The site to be bound on this bacterial DUF2283 domain-containing protein is chemically uneven. Its loops and strands present many carboxylates, including E30, E35, E50, D52 and D53, alongside two arginines, R9 and R33, and the rings of Y11 and P16. A binder must repay the cost of stripping water from the charged groups while also fitting the less polar surface. All structures and binding effects described here are computed, and none has been measured.

Target sequence: MKKPKVSFRPYGGSGPLSIHWYDAFGDAEEAVRGEGVCWYSPRGEILAVEFDDVDFSSDDQTLELKDGSIVHIKVKEGRVHTDLRQPSVDTAKERRAR

Starting antibody Fv: VH: QVQLVQSGAEVKKPGASVKVSCKASGYDLDNVKIHWVRQAPGQRLEWMGWIGLDISNKRYSQKFQDRVTITRDTSTTTAYMELSSLRSEDTAVYYCALTDRGRRNRALDIWGQGTMVTVSS VL: DIVMTQSPDSLAVSLGERATINCKSSQSLYYPQYGKNYLAWYQQKPGQPPNLLIYWASTRASGVPDRFSGSGSGTDFTLTISSLQAEDVAVYYCHQYLASPRTFGGGTKVEIK

Backbone model:
């Protein structure tokens, strides 16, 4: 997974905040849980998300993606921290003979 | 069926406080914000603020920041808006509102019935 | 704050004729990363909460009749009622939900001529 780019318009103290692991445009799907939208590849891989109404001084929000992944943002003292916790789907790809 | 049901009308004197409740039924409020919007008679709608699931996650309009407190009780799916130091210009209908879960609009499309607060001196 | 300005303040239209309501924002409501305009239109009748008609500037909400349409982008938006019905008598508000504080227009009262 690429290190994401975080984007937002700095007008006022709040607004949308986007996280892009890959370029994504066009229509999005609503997150399964939380206030925001998600862009997926044709194969269902997460490309980008956008949180609604983020407080750029202090915030703590999550979005649940359709594969069960959780995107978490934490904004503290104007600094944005992002985290993506994926379900254990990748363990099947790494299965080896024992 | 999603519904937001608000507490009843209130009459207050200047300088008092009012606390309006907003209870959601038939709706899972996880990770959604509850907004408060007021409307003075014959005037436009005015956004006051919102509160998220985490009670520390809230935003107030700067106009009301010194006088408004928005809270919620996640166990009862109820939000509260308290406005202190009331003045006659605070006479308005107070609405709670949210976006319908799973929609693609992010606009406020589920509204409570409104609570009339009258401040008379 | 993003200022929302509606025109006209009131409008009288004959049954079956077109009503046109304009809304201007003091800043662009277009967010390039999502490719949407964060503008909604509401209908409000006396004693009732607002009722969502249009979101993303041009998308009709569920259950809203086809005679309601929204258009525009950036700072200039229009609500059109193509054939006014008696039940369309109301005050109409535009609303921006791009930035806090979220703001509403001053309203346009639509009446039957």
């Amino acid at each position: 997974m690429k290190k994401p780019k975080v984007s937002f318009r700095p007008y006022g103290g709040s607004g949308p905040l986007s996280i892009h692991w890959y370029d994504a445009f066009g229509d999005a799907e609503e997150a399964v849980r939380g206030e925001g939208v998600c862009w997926y590849s044709p194969r269902g891989e997460i490309l980008a998300v956008e949180f609604d109404d983020v407080d750029f001084s202090s915030d703590d929000q999550t979005l649940e993606l359709k594969d069960g992944s959780i995107v978490h943002i934490k904004v503290k003292e104007g600094r944005v921290h992002t985290d993506l916790r994926q379900p254990s789907v990748d363990t099947a790809k790494e299965r080896r003979a024992r | 069926q999603v519904q937001l049901v608000q507490s009843g009308a209130e009459v207050k004197k200047p300088g008092a406080s009012v606390k309006v409740s907003c209870k959601a039924s038939g709706y899972d409020l996880d990770n959604v914000k509850i907004h408060w919007v007021r409307q003075a008679p014959g005037q436009r709608l005015e956004w006051m603020g919102w509160i998220g699931l985490d009670i520390s996650n809230k935003r107030y309009s700067q106009k009301f920041q010194d006088r408004v407190t928005i809270t919620r009780d996640t166990s009862t799916t109820t939000a509260y808006m308290e406005l202190s130091s009331l003045r006659s210009e605070d006479t308005a209908v107070y609405y709670c509102a949210l976006t319908d879960r799973g929609r693609r609009n992010r606009a406020l499309d589920i509204w409570g019935q409104g609570t009339m607060v009258t401040v008379s001196s | 704050d993003i200022v929302m300005t509606q025109s006209p303040d009131s409008l009288a239209v004959s049954l079956g004729e077109r009503a046109t309501i304009n809304c201007k924002s003091s800043q662009s409501l277009y967010y390039p990363q999502y490719g949407k305009n964060y503008l909604a239109w509401y209908q409000q009748k006396p004693g009732q909460p607002p009722n969502l008609l249009i979101y993303w500037a041009s998308t009709r909400a569920s259950g809203v009749p086809d005679r309601f349409s929204g258009s525009g982008s950036g700072t200039d938006f229009t609500l059109t009622i193509s054939s006014l019905q008696a039940e369309d008598v109301a005050v109409y508000y535009c609303h921006q939900y791009l930035a806090s504080p979220r703001t509403f227009g001053g309203g346009t009262k639509v009446e039957i001529k």

Binder residues carry H: or L: for the heavy or light chain and are numbered sequentially along each; target residues have no prefix. At the outset, H:R106 and L:R102 form salt bridges within the E50, D52 and D53 cluster, while the light chain's first binding loop, CDR-L1, lies against R9, P16 and S18. Each candidate is compared with the parent sequence, the best design up to that point.

The candidate H:D28E/H:R106F/L:S100N is predicted to bind worse. Phenylalanine at H:106 lies against G36, V37 and D52 but cannot reproduce the arginine's salt bridges to E50 and D52, a plausible cost on so acidic a surface. L:N100 still hydrogen-bonds to S14 and D53, and H:E28 has no stable partner. The binder also shifts on the target, which complicates attribution.

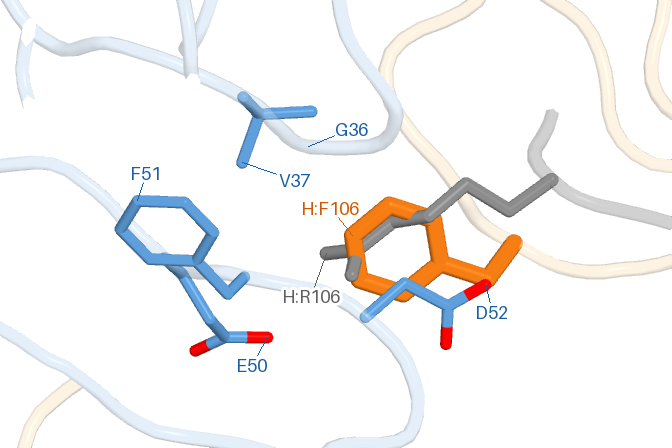
H:R106F near target V37, E50 and D52, with the old side chain in gray, the new one in orange and target residues in blue. Each close-up shows one of several predicted models, with close polar atoms joined by dashes; some don't hold up in repeat predictions, and the text doesn't count them.

With H:R106P/L:L98K, computed binding goes down sharply, and the model cannot place the binder reliably. Proline removes the same salt bridges and constrains the CDR-H3 backbone, while lysine puts a charge where leucine covered P16. Either could be responsible.

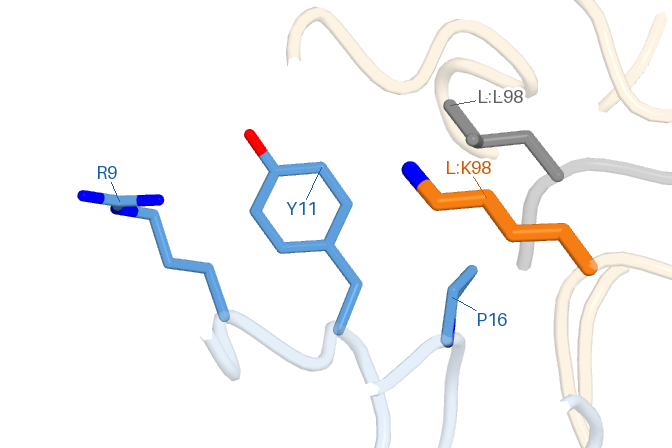
L:L98K near target R9, Y11 and P16.

H:D30Q/H:R59Y/H:G102N is predicted to bind far worse, again without a dependable structure. In the parent sequence, H:D30 pairs with R33 and H:R59 with D55, and neutral replacements can form neither salt bridge. H:G102 has no regular contact, though replacing glycine may restrict its loop.

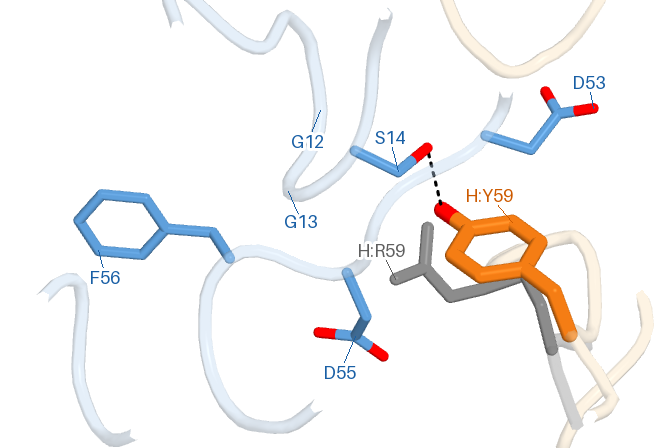
H:R59Y near target S14, D53 and D55.

For H:K33R/H:N57G/H:T99K, computed binding goes up, and this becomes the parent sequence. The lysine at H:33 hydrogen-bonded to Q61 and the D52 backbone; arginine instead forms a salt bridge with D52 and rests against E35. H:K99 pairs with both E30 and E35, where threonine only grazed E35, and H:R101 now reaches E30 as well. H:G57 gives up marginal contacts. Better charge matching is the likely explanation, although no mutation is tested alone.

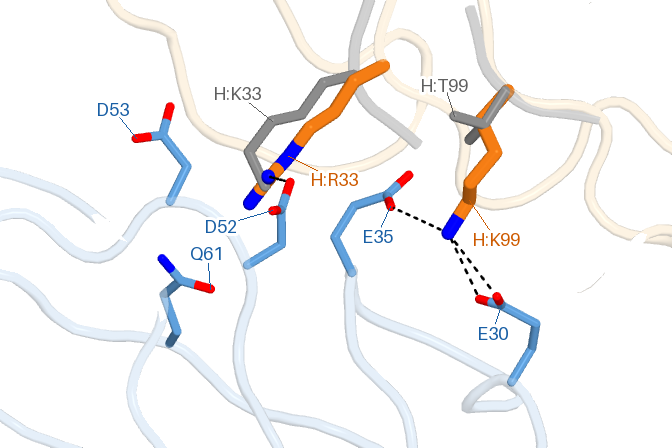
H:K33R and H:T99K with target E30, E35, D52 and Q61.

H:R59E/L:Y31F sends computed binding steeply down, leaving the binding mode unresolved. H:R59 now pairs with D59 and bonds to the D53 backbone, so glutamate would face like charges. Phenylalanine at L:31 keeps the ring that covers R9 and P16, but lacks the hydroxyl for hydrogen bonds to S18 and the backbone of S7, P16 and S18.

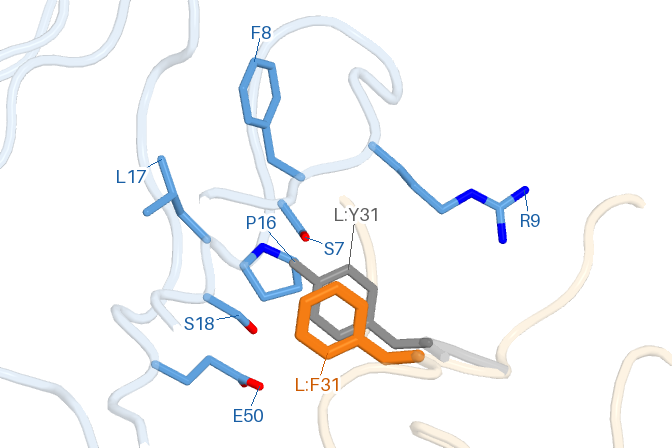
L:Y31F, superposed on the parent complex, near target S7, R9, P16 and S18.

The candidate H:R33N/L:Q27L is predicted to bind much worse. Asparagine at H:33 hydrogen-bonds to E35 but loses the salt bridge to D52, and L:R102 loses its own bridge to that aspartate. The new contact between L:L27 and Y11 apparently does not compensate for leaving D52 without these partners.

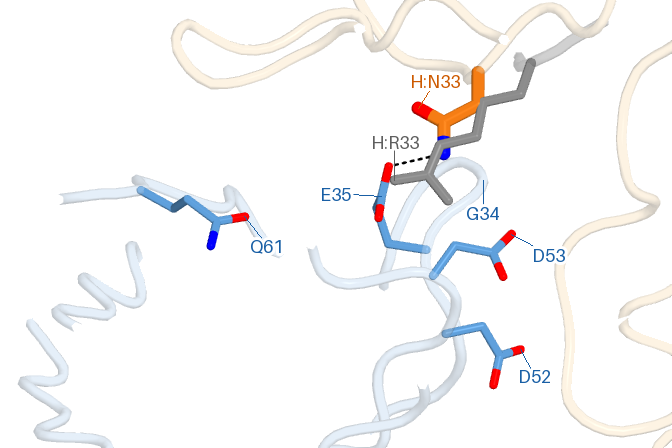
H:R33N near target E35, D52 and D53.

Computed binding goes down with L:Q27W/L:A99W/L:S100T. Both tryptophans lie against Y11, and L:W99 extends the alanine's small contact across R9, P10, S14 and G15. L:T100 retains hydrogen bonds to S14 and D53, while L:L98 loses touch with Y11. These contacts do not explain the decline, but they show that covering more surface need not improve a prediction.

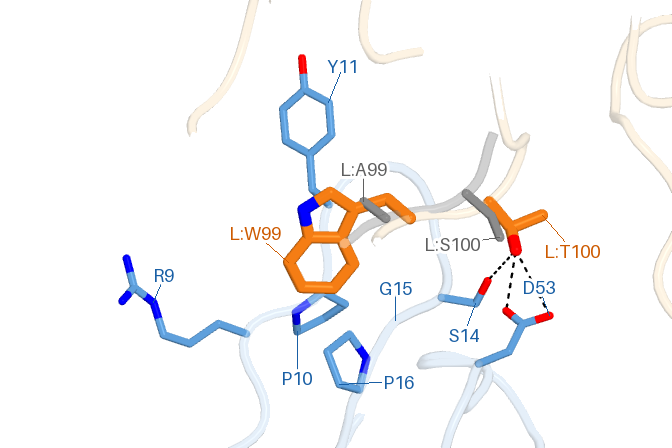
L:A99W and L:S100T with target R9, Y11, S14 and D53.

H:N31H/L:Q33D/L:Y38A is predicted to bind far worse, and no trustworthy complex emerges. H:N31 had bonded to the backbone of V32 and G34, and L:Q33 had rested on S7, S18 and H20. Alanine at L:38 removes both a ring against P16 and a hydrogen bond to E50, while the new aspartate may be unwelcome near an already acidic site.

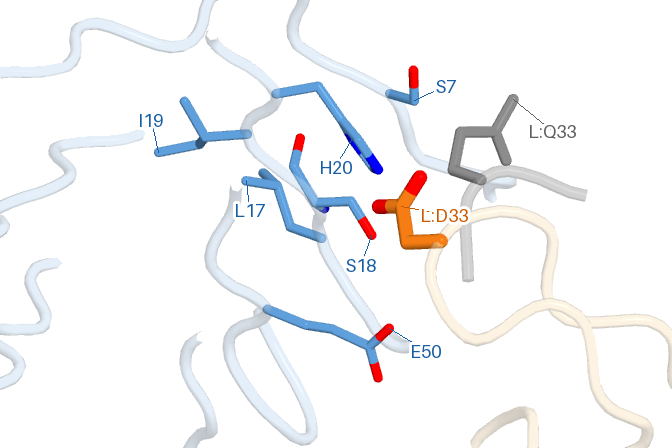
L:Q33D, superposed on the parent complex, near target S7, S18, H20 and E50.

With H:R106T/L:Y38L/L:S100K, computed binding goes down a long way, and the binder's placement is uncertain. Threonine and leucine remove two partners of E50, the H:R106 charge and the L:Y38 hydroxyl. Lysine might suit D53 electrostatically, but may be too long for the space where serine bonds to S14 and D53.

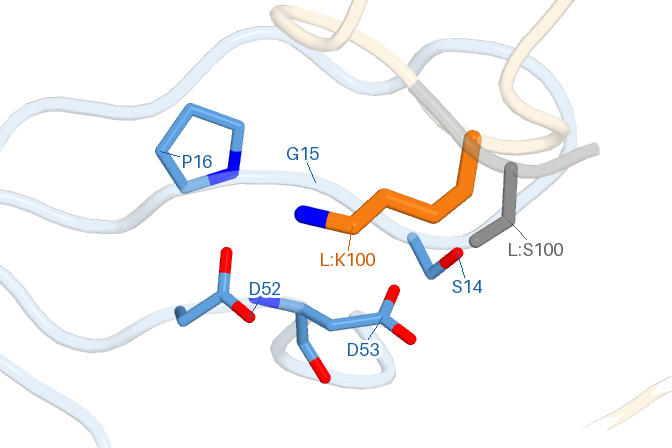
L:S100K, superposed on the parent complex, near target S14, D52 and D53.

H:I55T/L:Y34N is predicted to bind better and is carried forward. Tyrosine at L:34 lay against W39 and E50; asparagine gives up W39 but adds a hydrogen bond to E50, plausibly a better match for a carboxylate. H:55 remains at the margin near R33. Elsewhere, H:R33 switches its salt bridge from D52 to E35 and H:R59 changes partners, so the gain may not be purely local.

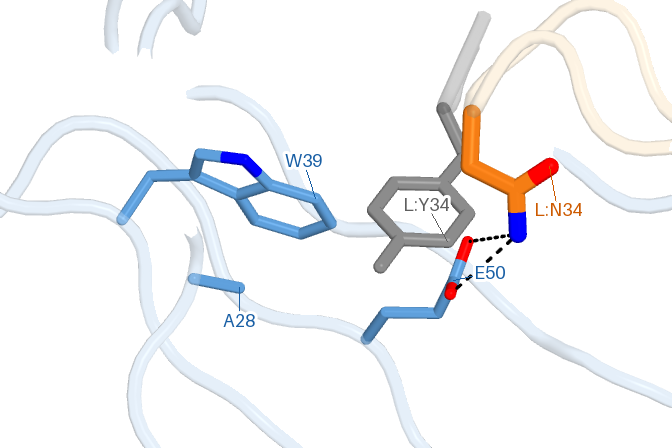
L:Y34N near target W39 and E50.

Computed binding is essentially unchanged by H:V32I/H:R33K/L:Q33F, so the parent sequence stays. Lysine at H:33 remains against E35 but loses the salt bridge and hydrogen bond, and H:I32 makes no lasting contact. L:F33 exchanges S18 for F8 while keeping S7, and L:P32 comes against R9. Losses and gains may cancel.

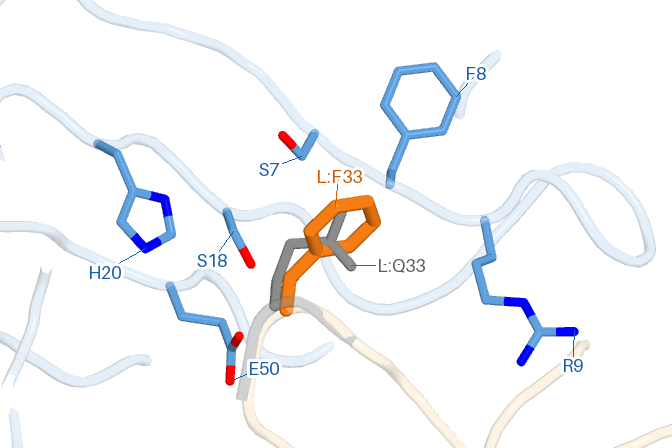
L:Q33F near target S7, F8 and S18.

H:N31G/H:R101K/H:R106K is likewise predicted to bind about as well as the parent sequence and is not retained. Glycine drops the bonds to the V32 and G34 backbone. H:K101 bonds to the V32 backbone but loses the bridge to E30, and H:K106 loses those to E50 and D52. The contacts do not account for this tolerance, though both lysines preserve positive charge near the acids.

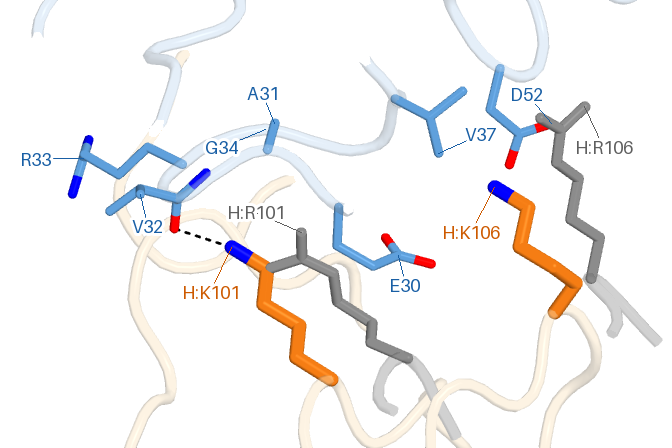
H:R101K and H:R106K with target E30, V32, V37 and D52.

For H:N31L/H:R33K/L:L29F, computed binding goes down markedly. H:L31 lies against R33, G34 and T62 without the asparagine's hydrogen bonds, H:K33 leaves E35 for the D53 backbone, and L:F29 finds no stable contact. H:R59 also loses its bridge to D53. Since H:R33K and loss of the H:31 amide each appeared in a neutral candidate, the penalty may arise from their combination or from the new hydrophobic side chains.

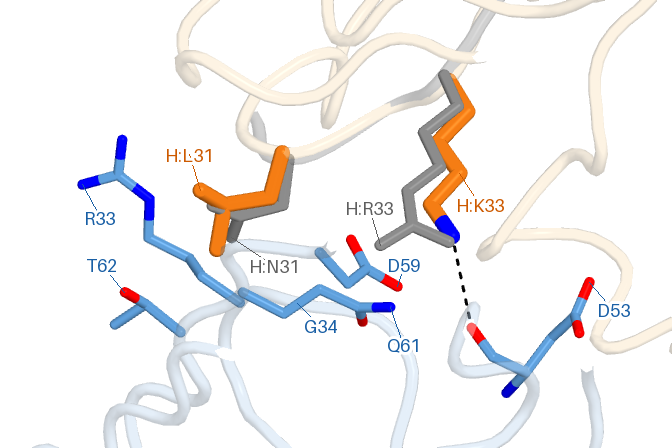
H:N31L and H:R33K with target R33, G34, D53 and T62.

L:Y31H/L:L98A is predicted to bind far worse. Histidine still hydrogen-bonds to S7 and S18, but loses the tyrosine's bonds to the target backbone and its packing against R9, P16 and E50. Alanine at L:98 only brushes P16. Both mutations thus withdraw cover from the same proline, which probably contributes.

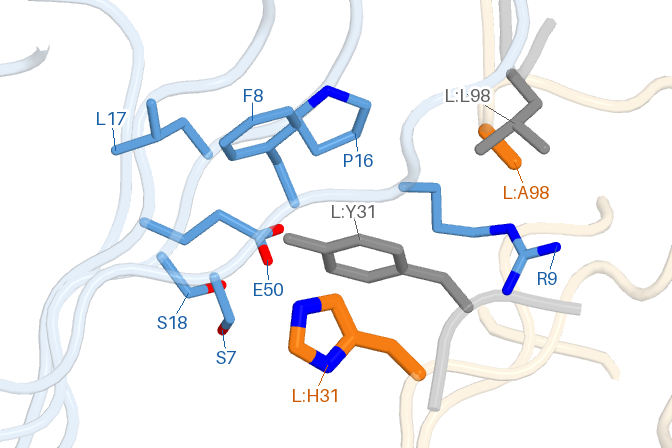
L:Y31H and L:L98A with target S7, R9, P16 and S18.

With H:G57N/H:R104I/L:Q33F, computed binding goes up, giving a new parent sequence. Arginine at H:104 offered a hydrogen bond to the A28 backbone, whereas isoleucine fits against A28, E29 and E30, presumably using their nonpolar carbons. L:F33 again meets S7 and F8, and the restored H:N57 has no consistent contact. H:R33 moves its salt bridge back from E35 to D52, and H:L53 comes against R33. The individual contributions cannot be separated.

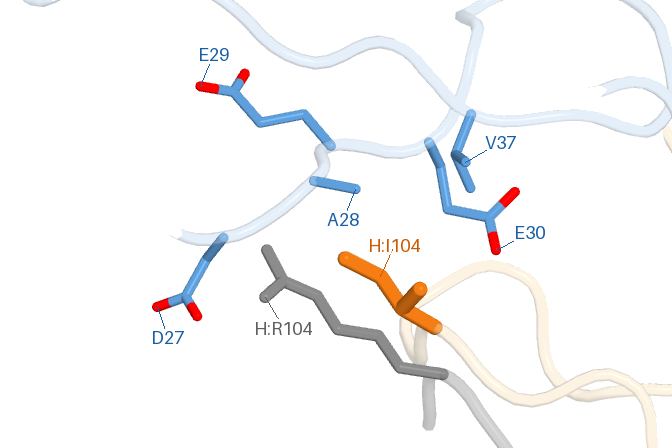
H:R104I near target A28, E29 and E30.

The candidate L:Y31I/L:P32R is predicted to bind much worse. Isoleucine loses the tyrosine's hydrogen bonds and scarcely reaches P16, while arginine abandons the proline's contact with R9. The backbone bonds from L:S28 and L:Y30 to R9 also disappear, suggesting that CDR-L1 loosens as a unit.

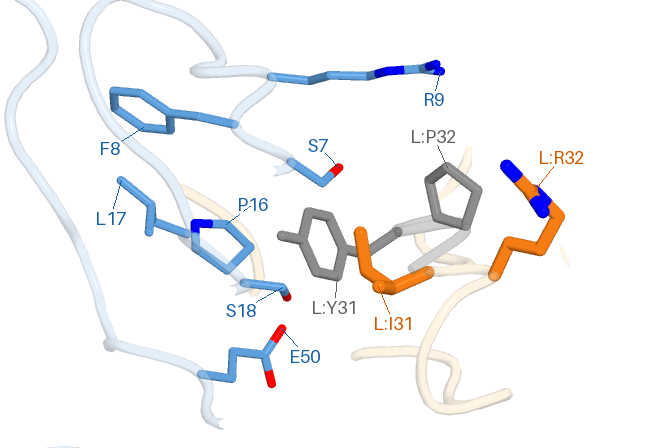
L:Y31I and L:P32R with target F8, R9, P16 and S18.

H:I104L/H:R106N/L:Y31L takes computed binding far down. H:L104 keeps the isoleucine's contacts, but H:N106 is uncharged and hardly reaches D52. L:L31 retains only P16, and L:Y30 and L:P32 lose their hold on R9. As with the other replacements at L:31, the inference is that the site needs both a ring and a well-placed hydroxyl.

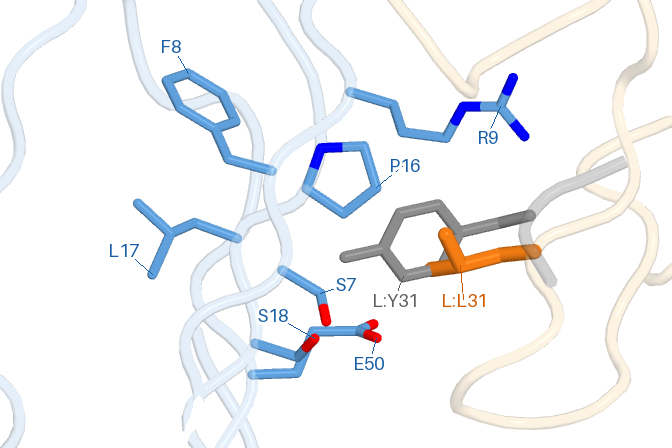
L:Y31L near target F8, R9, P16 and S18.

The best design overall carries H:K33R/H:I55T/H:T99K/H:R104I/L:Q33F/L:Y34N, with H:57 back at its original asparagine. It is predicted to bind far better than the starting Fv, and its interface is modelled with confidence.

Final sequence: VH: QVQLVQSGAEVKKPGASVKVSCKASGYDLDNVRIHWVRQAPGQRLEWMGWIGLDTSNKRYSQKFQDRVTITRDTSTTTAYMELSSLRSEDTAVYYCALKDRGRINRALDIWGQGTMVTVSS VL: DIVMTQSPDSLAVSLGERATINCKSSQSLYYPFNGKNYLAWYQQKPGQPPNLLIYWASTRASGVPDRFSGSGSGTDFTLTISSLQAEDVAVYYCHQYLASPRTFGGGTKVEIK

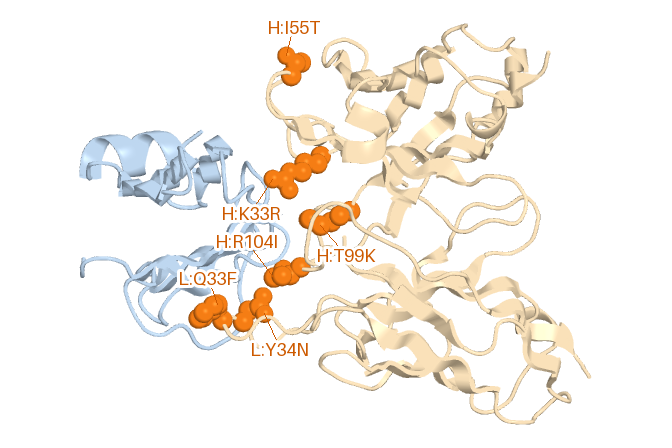
The whole final complex, with the target in pale blue, the binder in pale orange and side chains that differ from the start as orange spheres.

The predictions favor a binder that meets the target's acids with well-placed positive charges: H:R33 and L:R102 at D52, H:R59 at D53 and D59, and H:K99 and H:R101 at E30. H:106 also appears to need a cation, as lysine is tolerated and every candidate with a neutral residue there is predicted to bind worse. Polar side chains add hydrogen bonds, L:N34 to E50 and L:S100 and H:W50 to D53. Charge is not needed everywhere, since isoleucine at H:104 and phenylalanine at L:33 fit the best design.

On the less polar surface, the predictions favor tyrosine at L:31, its ring against F8, R9 and P16 and its hydroxyl bonded near S18. L:Y38 and L:L98 also cover P16, and the CDR-L1 backbone holds R9. Because mutations always come in groups, these preferences are inferences. They argue against replacing L:Y31, thinning the cover on P16, neutralizing or reversing the charges at H:33, H:59 and H:106, and adding bulk near Y11 merely to enlarge the interface.